# Designing a minibinder for a Clostridium multidrug resistance operon repressor

The target is a multidrug resistance operon repressor from Clostridium, possibly a single domain of it. The binding site lies on its helices and mixes hydrophobic, polar and charged side chains.

Target sequence: MEELYFLNYCGAIYRKSQLYIKAALSDRNMSFSDAMVLIYVSANPGTIQDDIGSNLSIDKSVVARSIKSLEALGLLTRTEDLSNQRVKKVYTTEAAKEFKTYWNKIISQWNKTILADLTPEERSMVIYANYKIKVSAIAADIQNEIKQIK

Starting minibinder, 93 residues: QELKISFKGNLFELEVGDKKLTVDMKMFGLVLDTVFELMKLSEEESNKKIRKRAEKLIEEAEKEGLPISFESIDDLVEIIEGLMDMFQYEFFQ

Backbone model:
């Protein structure tokens, strides 16, 4: 097929990217949600668990499981804030700094690999076009789109 | 950590707080190259090198006549840091 199949291309890139991330995390006994939670807390030290789930659009039970796993790996801690509403604040440990560097490296390497045949201008055009498409997809009302078919 | 990107014609406007960067598509691609190079470094090394890398971007823009507009080099550094932070979430939904 020589025709442009935009959604098929997006799906192939997404599936391959997920395999890459899974492979990169496997040696560290981490799931994808563990990485998401850890990176978020690194950028937002002292956040509470509900804020993590809301901001990452991750189910509360998945976040709770990831926090427990990351504590067991020595990458997160929780402390009580007795001056506030007895909620536990979540922080990264010193060991998490090495993981943040690793995470940045795997993102940078993957982008370098999949964009290797593009000029700087082409890379910008791809990012710009994909951003506009994302905005349209998020704004779309699926129920209304289906109604239009009838 | 709210990096905002807007597109006006063939120009990208990037903002972090009140700090702004305006570039064309080619210059934005070169900024992205710098971001990915810095992301390969530890936070400590990146912090030490980011200003010099930003200066090289300005020199390259001048040499090639590429549109780049910003208030100060500190603003450019903060925009680059904002892009690095944004890409940390690239695989997130």
């Amino acid at each position: 097929m020589e025709e442009l199949y935009f959604l098929n291309y997006c799906g192939a890139i997404y599936r391959k990217s997920q395999l890459y991330i899974k492979a990169a995390l496997s040696d560290r006994n981490m799931s994808f949600s563990d990485a998401m939670v850890l990176i978020y807390v690194s950028a937002n030290p002292g956040t509470i668990q509900d804020d993590i789930g809301s901001n990452l659009s991750i189910d509360k039970s998945v976040v709770a499981r990831s926090i427990k796993s990351l504590e067991a790996l020595g990458l997160l801690t929780r402390t009580e804030d007795l001056s506030n509403q007895r909620v536990k604040k979540v922080y990264t440990t010193e060991a998490a700094k090495e993981f943040k560097t690793y995470w940045n490296k795997i993102i940078s390497q993957w982008n370098k690999t999949i964009l290797a045949d593009l000029t700087p201008e082409e890379r910008s055009m791809v990012i710009y076009a994909n951003y506009k498409i994302k905005v349209s997809a998020i704004a779309a009302d699926i129920q209304n789109e289906i109604k239009q078919i009838k | 950590q709210e990096l905002k990107i807007s597109f006006k014609g063939n120009l990208f406007e990037l903002e972090v707080g009140d700090k702004k960067l305006t570039v064309d598509m080619k210059m934005f691609g070169l900024v992205l190259d710098t971001v990915f190079e810095l992301m390969k470094l530890s936070e400590e090394e990146s912090n030490k090198k980011i200003r010099k890398r930003a200066e090289k971007l300005i020199e390259e823009a001048e040499k090639e006549g590429l549109p780049i507009s910003f208030e100060s080099i500190d603003d450019l550094v903060e925009i680059i840091e904002g892009l690095m932070d944004m890409f940390q979430y690239e695989f997130f939904q």

All structures and binding outcomes here are computational estimates; none has been measured. Each design modifies the reference, meaning the best design so far, and is compared with it. Substitutions are always in the binder, and target residues are labelled as such.

## 1. F7L, F12M and F36M

Is binding predicted to be lost with F7L, F12M and F36M?

Result: No, it is predicted to be preserved, and the starting design remains the reference. On the strands, Leu7 and Met12 still meet target Tyr128 but give up target Tyr131 and Ser124, respectively. In helix 1, Met36 keeps the contacts with target Ser108 and Asn111. Nonaromatic hydrophobic side chains seem adequate in this combination.

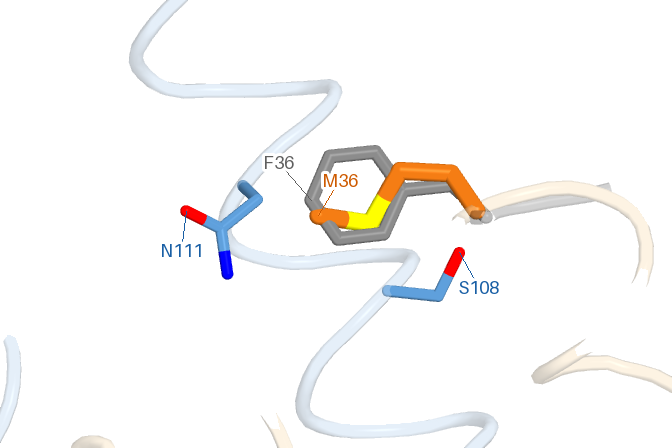
F36M beside target Ser108 and Asn111, with the old side chain gray, the new one orange and target residues blue. In every panel, a dashed line is a polar contact in that particular model; the text goes by what most predictions agree on, which may be fewer bonds.

## 2. E90L

Might the E90L variant be expected to bind the target more poorly?

Result: Yes, poorer binding is expected, so Glu90 stays. This residue in the C-terminal loop forms a hydrogen bond with target Asn111. Leucine's side chain cannot do so and only grazes the asparagine, which probably explains the decline.

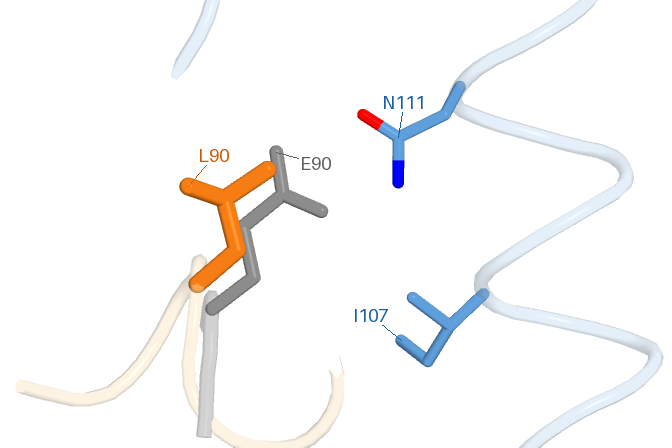
E90L with target Ile107 and Asn111.

## 3. K20V and F92I

Is the variant with K20V and F92I likely to gain or lose affinity?

Result: Likely neither; predicted affinity holds, and the reference is unchanged. Position 20, on strand 3, has no lasting contact with either side chain. In the C-terminal loop, Ile92 keeps phenylalanine's contacts with target Met36, Ile39 and Trp103 but misses target Leu56. This hydrophobic patch appears to accept a smaller nonpolar residue.

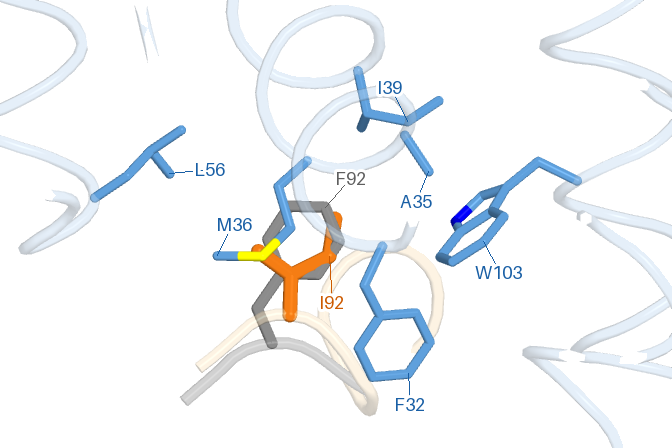
F92I with target Phe32, Ala35, Met36, Ile39, Leu56 and Trp103.

## 4. F12P and K26H

Does the variant with F12P and K26H retain, exceed or fall short of the reference's predicted binding?

Result: It is predicted to retain it, and neither substitution is kept. Proline at position 12 gives up contact with target Ser124 and Tyr128. In helix 1, His26 rests against target Pro120, which lysine only brushes. The effects may offset each other, or both may be small.

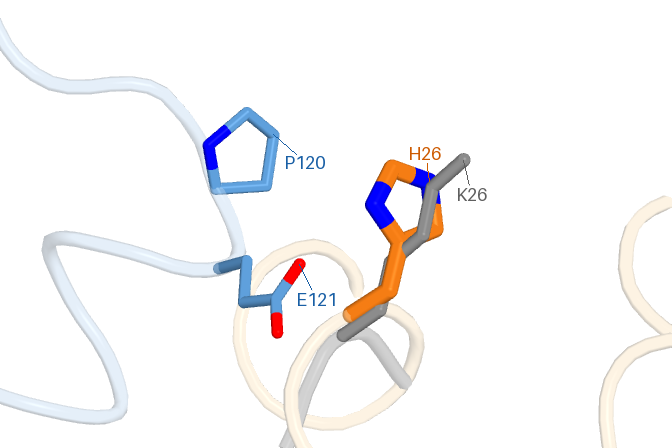
K26H with target Pro120 and Glu121.

## 5. K26A

Would K26A make this a weaker binder in the predictions?

Result: Yes, it is predicted to be weaker, so Lys26 stays. Lysine lightly touches target Pro120 and Glu121, while alanine makes no persistent contact. Since histidine is tolerated alongside F12P, some side-chain reach may matter, but such faint contacts do not fully explain the loss.

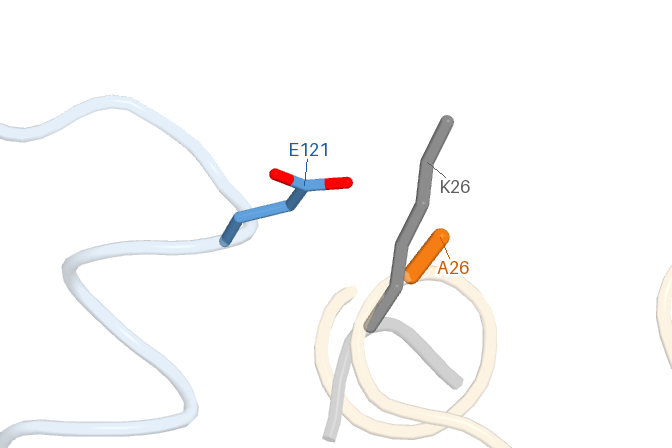
K26A with target Glu121.

## 6. F36L

Is binding predicted to be lost with F36L?

Result: No, predicted binding improves, and this becomes the reference. Leu36 keeps the backbone hydrogen bond with target Ser108 and the contacts with target Ser108 and Asn111, and adds target Lys112. Binder Lys40 also settles against target Lys112, and binder Phe87 against target Asn111. A compact, branched side chain may let the helices fit together more closely.

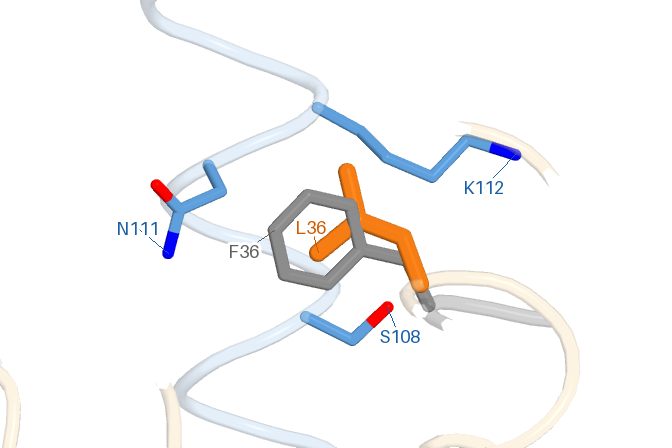
F36L with target Ser108, Asn111 and Lys112.

## 7. N10G

Might the N10G variant be expected to bind more poorly?

Result: No; binding is expected to be similar, and the reference stands. Neither asparagine nor glycine at this loop position engages the target consistently, which fits the unchanged outcome.

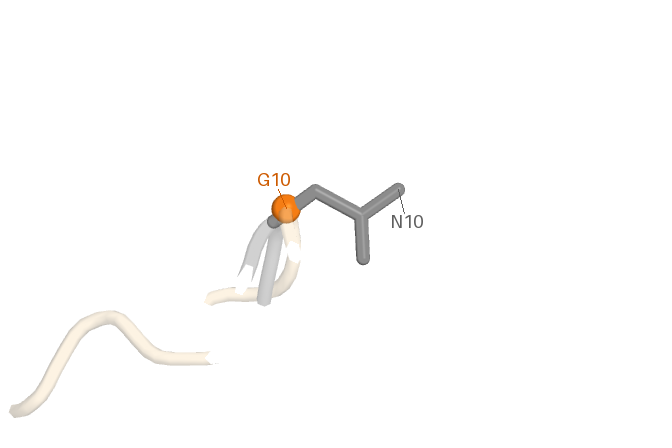
N10G, with no target residue near enough to be drawn.

## 8. K40I

Is the K40I variant likely to gain or lose affinity?

Result: Likely neither; computed affinity holds, and Lys40 stays. In helix 1, lysine lies against target Ser108 and Lys112, bringing like charges together. Isoleucine removes that pairing but only skims target Lys105, Ser108 and Lys112. Reduced repulsion may balance the looser fit.

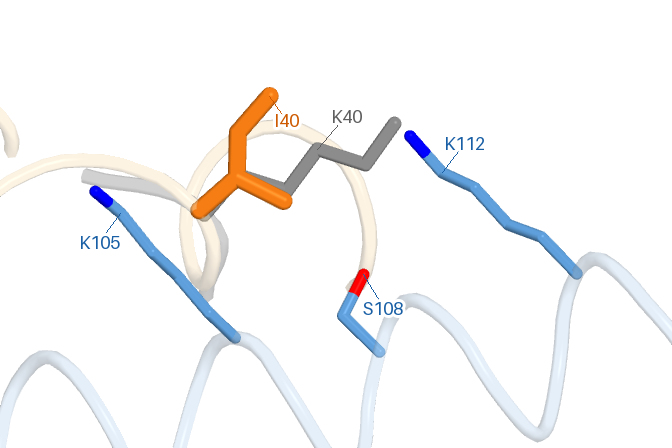
K40I with target Lys105, Ser108 and Lys112.

## 9. L30Y, E37D and Q88E

Does the variant with L30Y, E37D and Q88E retain, exceed or fall short of the reference's predicted binding?

Result: It is predicted to exceed it, and all three substitutions enter the reference. In helix 1, marginal contacts become firmer: Tyr30 lies against target Pro120, and Asp37 forms a salt bridge with target Lys112. In helix 3, Glu88 trades glutamine's hydrogen bond with target Asn104 for a salt bridge with target Lys100, while still engaging target Ile39 and Trp103. Acids complement lysines and aromatic rings suit proline, but no single substitution can be credited.

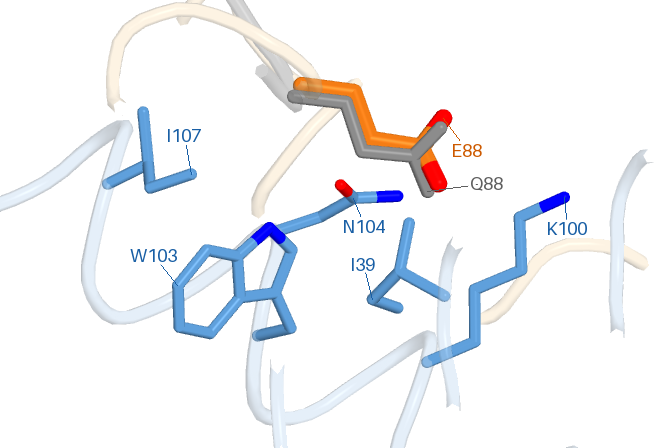
Q88E with target Ile39, Lys100, Trp103, Asn104 and Ile107.

## 10. F12W, L32F and M39Y

Would F12W, L32F and M39Y make this a weaker binder in the predictions?

Result: Yes, it is predicted to be much weaker and is discarded. Trp12 gains a hydrogen bond with target Ser124 but leaves target Met125. In helix 1, Phe32 adds target Leu115, and Tyr39 adds hydrogen bonding with target Asn104. Meanwhile, binder Ile5 loses target Tyr128, and binder Phe7 loses target Met125 and its backbone hydrogen bond with target Tyr128. The combined bulk may displace strand 1.

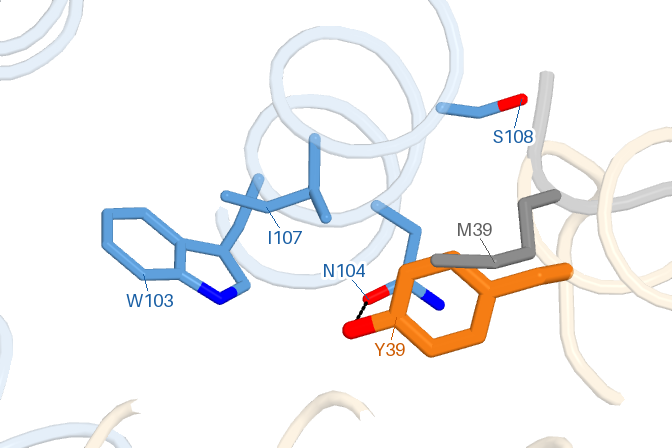
M39Y with target Trp103, Asn104, Ile107 and Ser108.

## 11. S42Q

Is binding predicted to be lost with S42Q?

Result: No, modelled binding is preserved, and the reference is unchanged. Serine and glutamine both only graze target Thr101 from this loop, so the extra length seems to offer little.

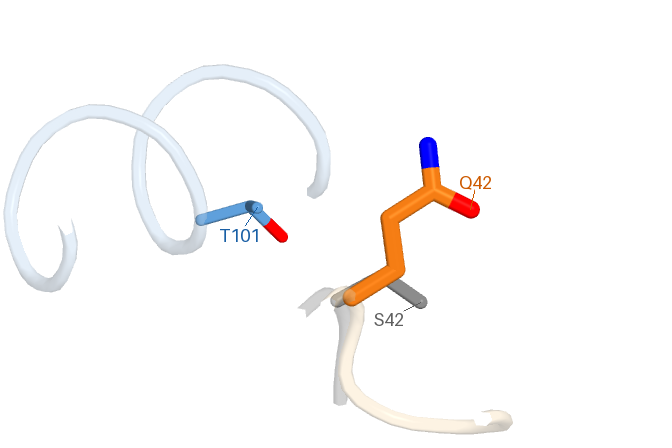
S42Q with target Thr101.

## 12. L36E, M86Q and E90R

Might the variant with L36E, M86Q and E90R be expected to bind more poorly?

Result: Yes, far poorer binding is expected, and none is kept. Glu36 hydrogen-bonds with target Ser108 but loses leucine's contacts with target Asn111 and Lys112. Arg90 gives up the hydrogen bond with target Asn111 and only brushes target Lys134, as does the previously unengaged position 86 in helix 3. The salt bridge between binder Asp37 and target Lys112 also disappears. Disruption of this central patch is a plausible cause, though the blame cannot be divided.

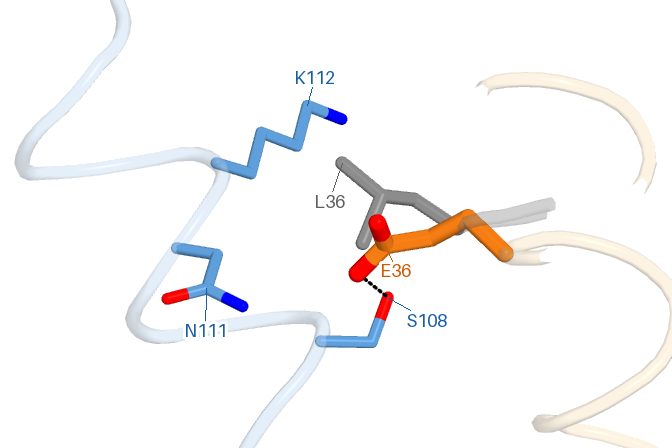
L36E with target Ser108, Asn111 and Lys112.

## 13. Y30L, D37E and E43Y

Is the variant with Y30L, D37E and E43Y likely to gain or lose affinity?

Result: It is predicted to lose affinity, so the reference stands. Leu30 has little of tyrosine's contact with target Pro120, whereas Glu37 keeps the salt bridge with target Lys112. In helix 2, Tyr43 stays peripheral, skimming target Lys100 and Thr101. Losing the ring at position 30 may be responsible, but that change is not isolated.

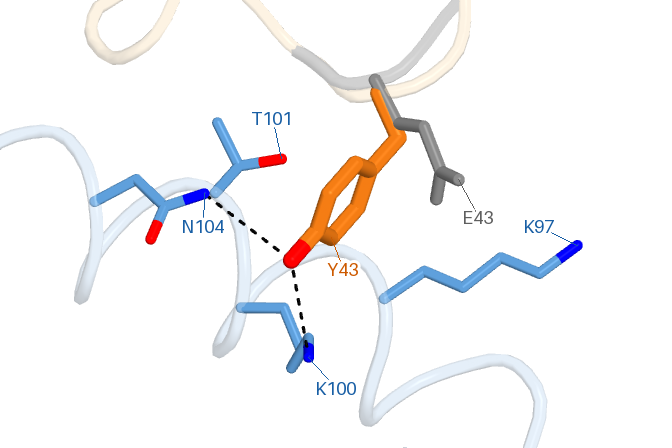
E43Y with target Lys97, Lys100, Thr101 and Asn104.

## 14. F12W and E90P

Does the variant with F12W and E90P retain, exceed or fall short of the reference's predicted binding?

Result: It is predicted to fall far short and is set aside. Pro90 meets target Trp103 and Ile107 but forfeits the hydrogen bond with target Asn111. Trp12 exchanges target Met125 for target Ile127, and binder Ile5 and Phe7 lose the same contacts as in design 10. That repetition suggests tryptophan disturbs strand 1, although either substitution could contribute to the decline.

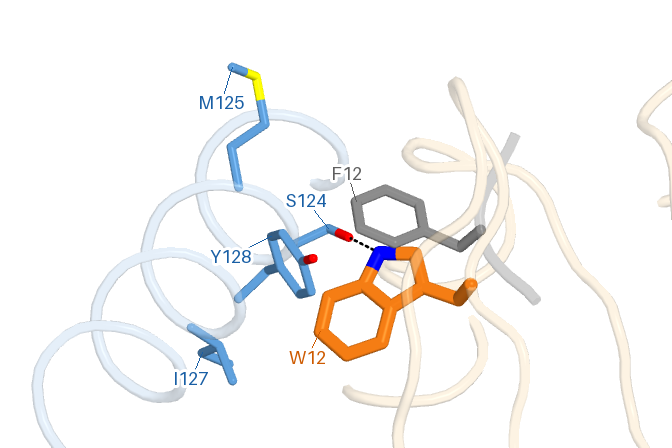
F12W with target Ser124, Met125, Ile127 and Tyr128.

## 15. S6G and M25P

Would S6G and M25P make this a weaker binder in the predictions?

Result: No, it is predicted to be stronger, and both substitutions join the reference. On strand 1, Gly6 only grazes target Tyr128, as serine does. In helix 1, Pro25 keeps contact with target Glu121 and the backbone hydrogen bond with target Ser124, but loses target Met125. Binder Leu32 gains target Ser124, while binder Phe7 and Gly29 lose backbone hydrogen bonds with the target. These contacts do not explain the gain; proline may stiffen the start of the helix.

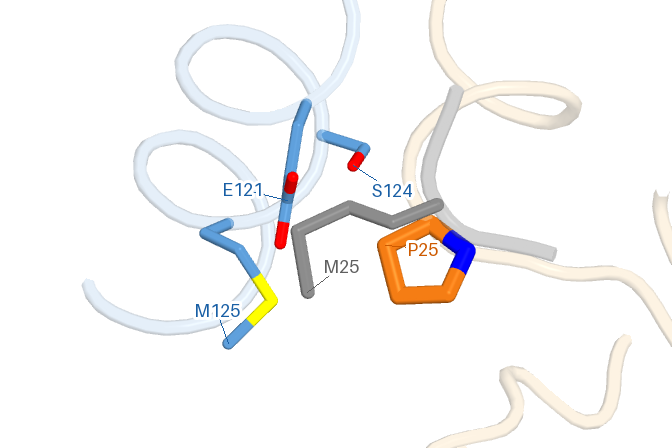
M25P with target Glu121, Ser124 and Met125.

## 16. Y30F, K40L and F87Y

Is binding predicted to be lost with Y30F, K40L and F87Y?

Result: No, computed binding is preserved, and the reference stays. Phe30 still covers target Pro120, suggesting that tyrosine's hydroxyl is dispensable. Leu40 loses the hydrogen bond with target Gln109 but reaches target Lys105. In helix 3, the ring at position 87 moves from target Asn111 to target Ile107.

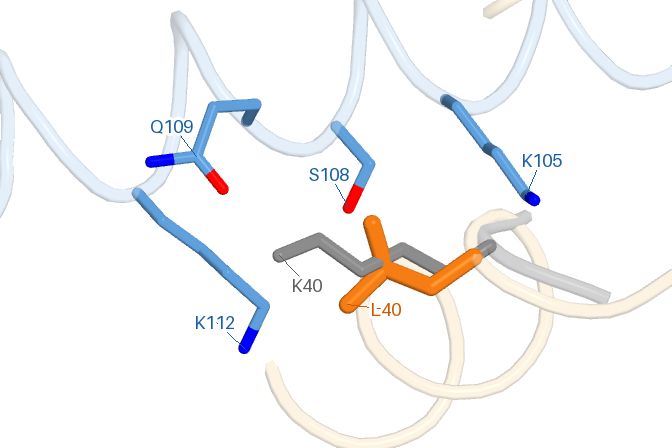
K40L with target Lys105, Ser108, Gln109 and Lys112.

## 17. F7I, F28T and E43Y

Might the variant with F7I, F28T and E43Y be expected to bind more poorly?

Result: Yes, much poorer binding is expected, and the design is dropped. Ile7 keeps target Tyr128 but loses target Met125, and position 28 in helix 1 shifts from target Ser124 to target Ile127. Binder Phe12, Leu32 and Phe92 also lose contacts, although Tyr43 gains a hydrogen bond with target Lys100. Removing both phenylalanines may loosen the hydrophobic cluster, but E43Y, also present in design 13, could share the blame.

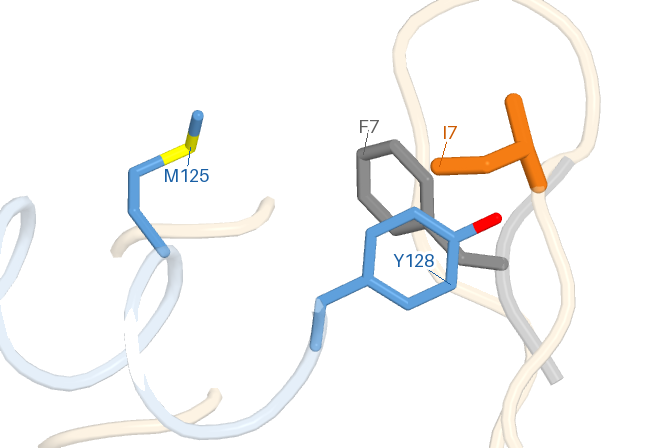
F7I with target Met125 and Tyr128.

## 18. K40E

Is the K40E variant likely to gain or lose affinity?

Result: Likely neither; predicted affinity holds, and Lys40 stays. Glutamate forms a salt bridge with target Lys112 and a hydrogen bond with target Ser108, but gives up lysine's hydrogen bond with target Gln109. Binder Asp37 already pairs with target Lys112, so another acid may add little.

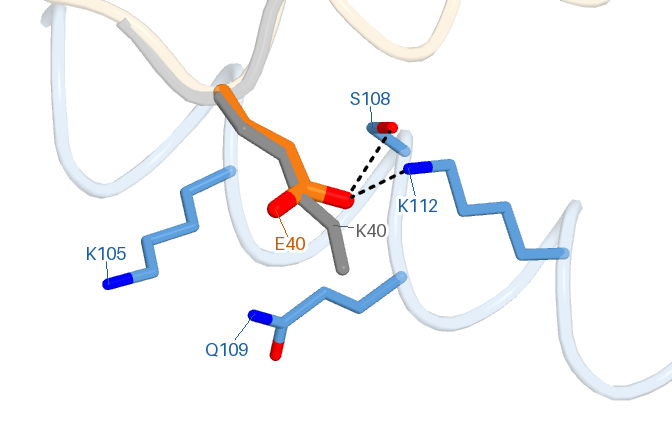
K40E with target Lys105, Ser108, Gln109 and Lys112.

## The best design

Design 15 is the best overall, with predicted binding far better than at the start. It carries S6G, M25P, L30Y, F36L, E37D and Q88E.

Final sequence: QELKIGFKGNLFELEVGDKKLTVDPKMFGYVLDTVLDLMKLSEEESNKKIRKRAEKLIEEAEKEGLPISFESIDDLVEIIEGLMDMFEYEFFQ

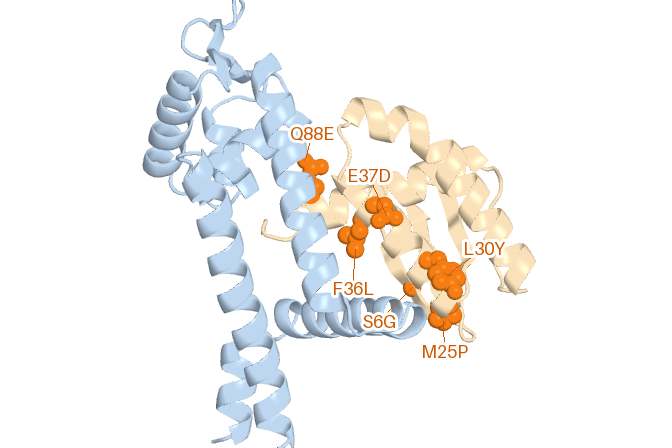
The whole final complex, with the target pale blue, the binder pale orange and side chains that differ from the start as orange spheres.

## What this target wants from a binder

The predictions favor hydrophobic contact at both ends of the site. At one end, binder Ile5, Phe7, Phe12, Phe28 and Leu32 cover the target helix from Ser124 to Tyr128, with an aromatic ring at position 30 against target Pro120. Binder Gly6 and Pro25 are favored as a pair. At the other end, binder Tyr89, Phe91 and Phe92 cover target Ile21, Phe32, Met36, Ile39 and Leu56, and isoleucine appears acceptable at position 92.

Between these patches, the predictions favor leucine at binder position 36, the only gain traced to a single substitution. They also favor acidic side chains with specific partners: binder Asp33, Asp37, Glu88 and Glu90 meet target Arg123, Lys112, Lys100 and Asn111, respectively. Binder position 40 accepts either charge or an aliphatic side chain.

The predictions argue against alanine at binder position 26 and against replacements of Glu90 that lose its hydrogen bond. With less certainty, since these changes come in combinations, they also disfavor glutamate at 36, tryptophan at 12, added bulk at 32 and 39, tyrosine at 43, and removing the rings at 7 and 28 together.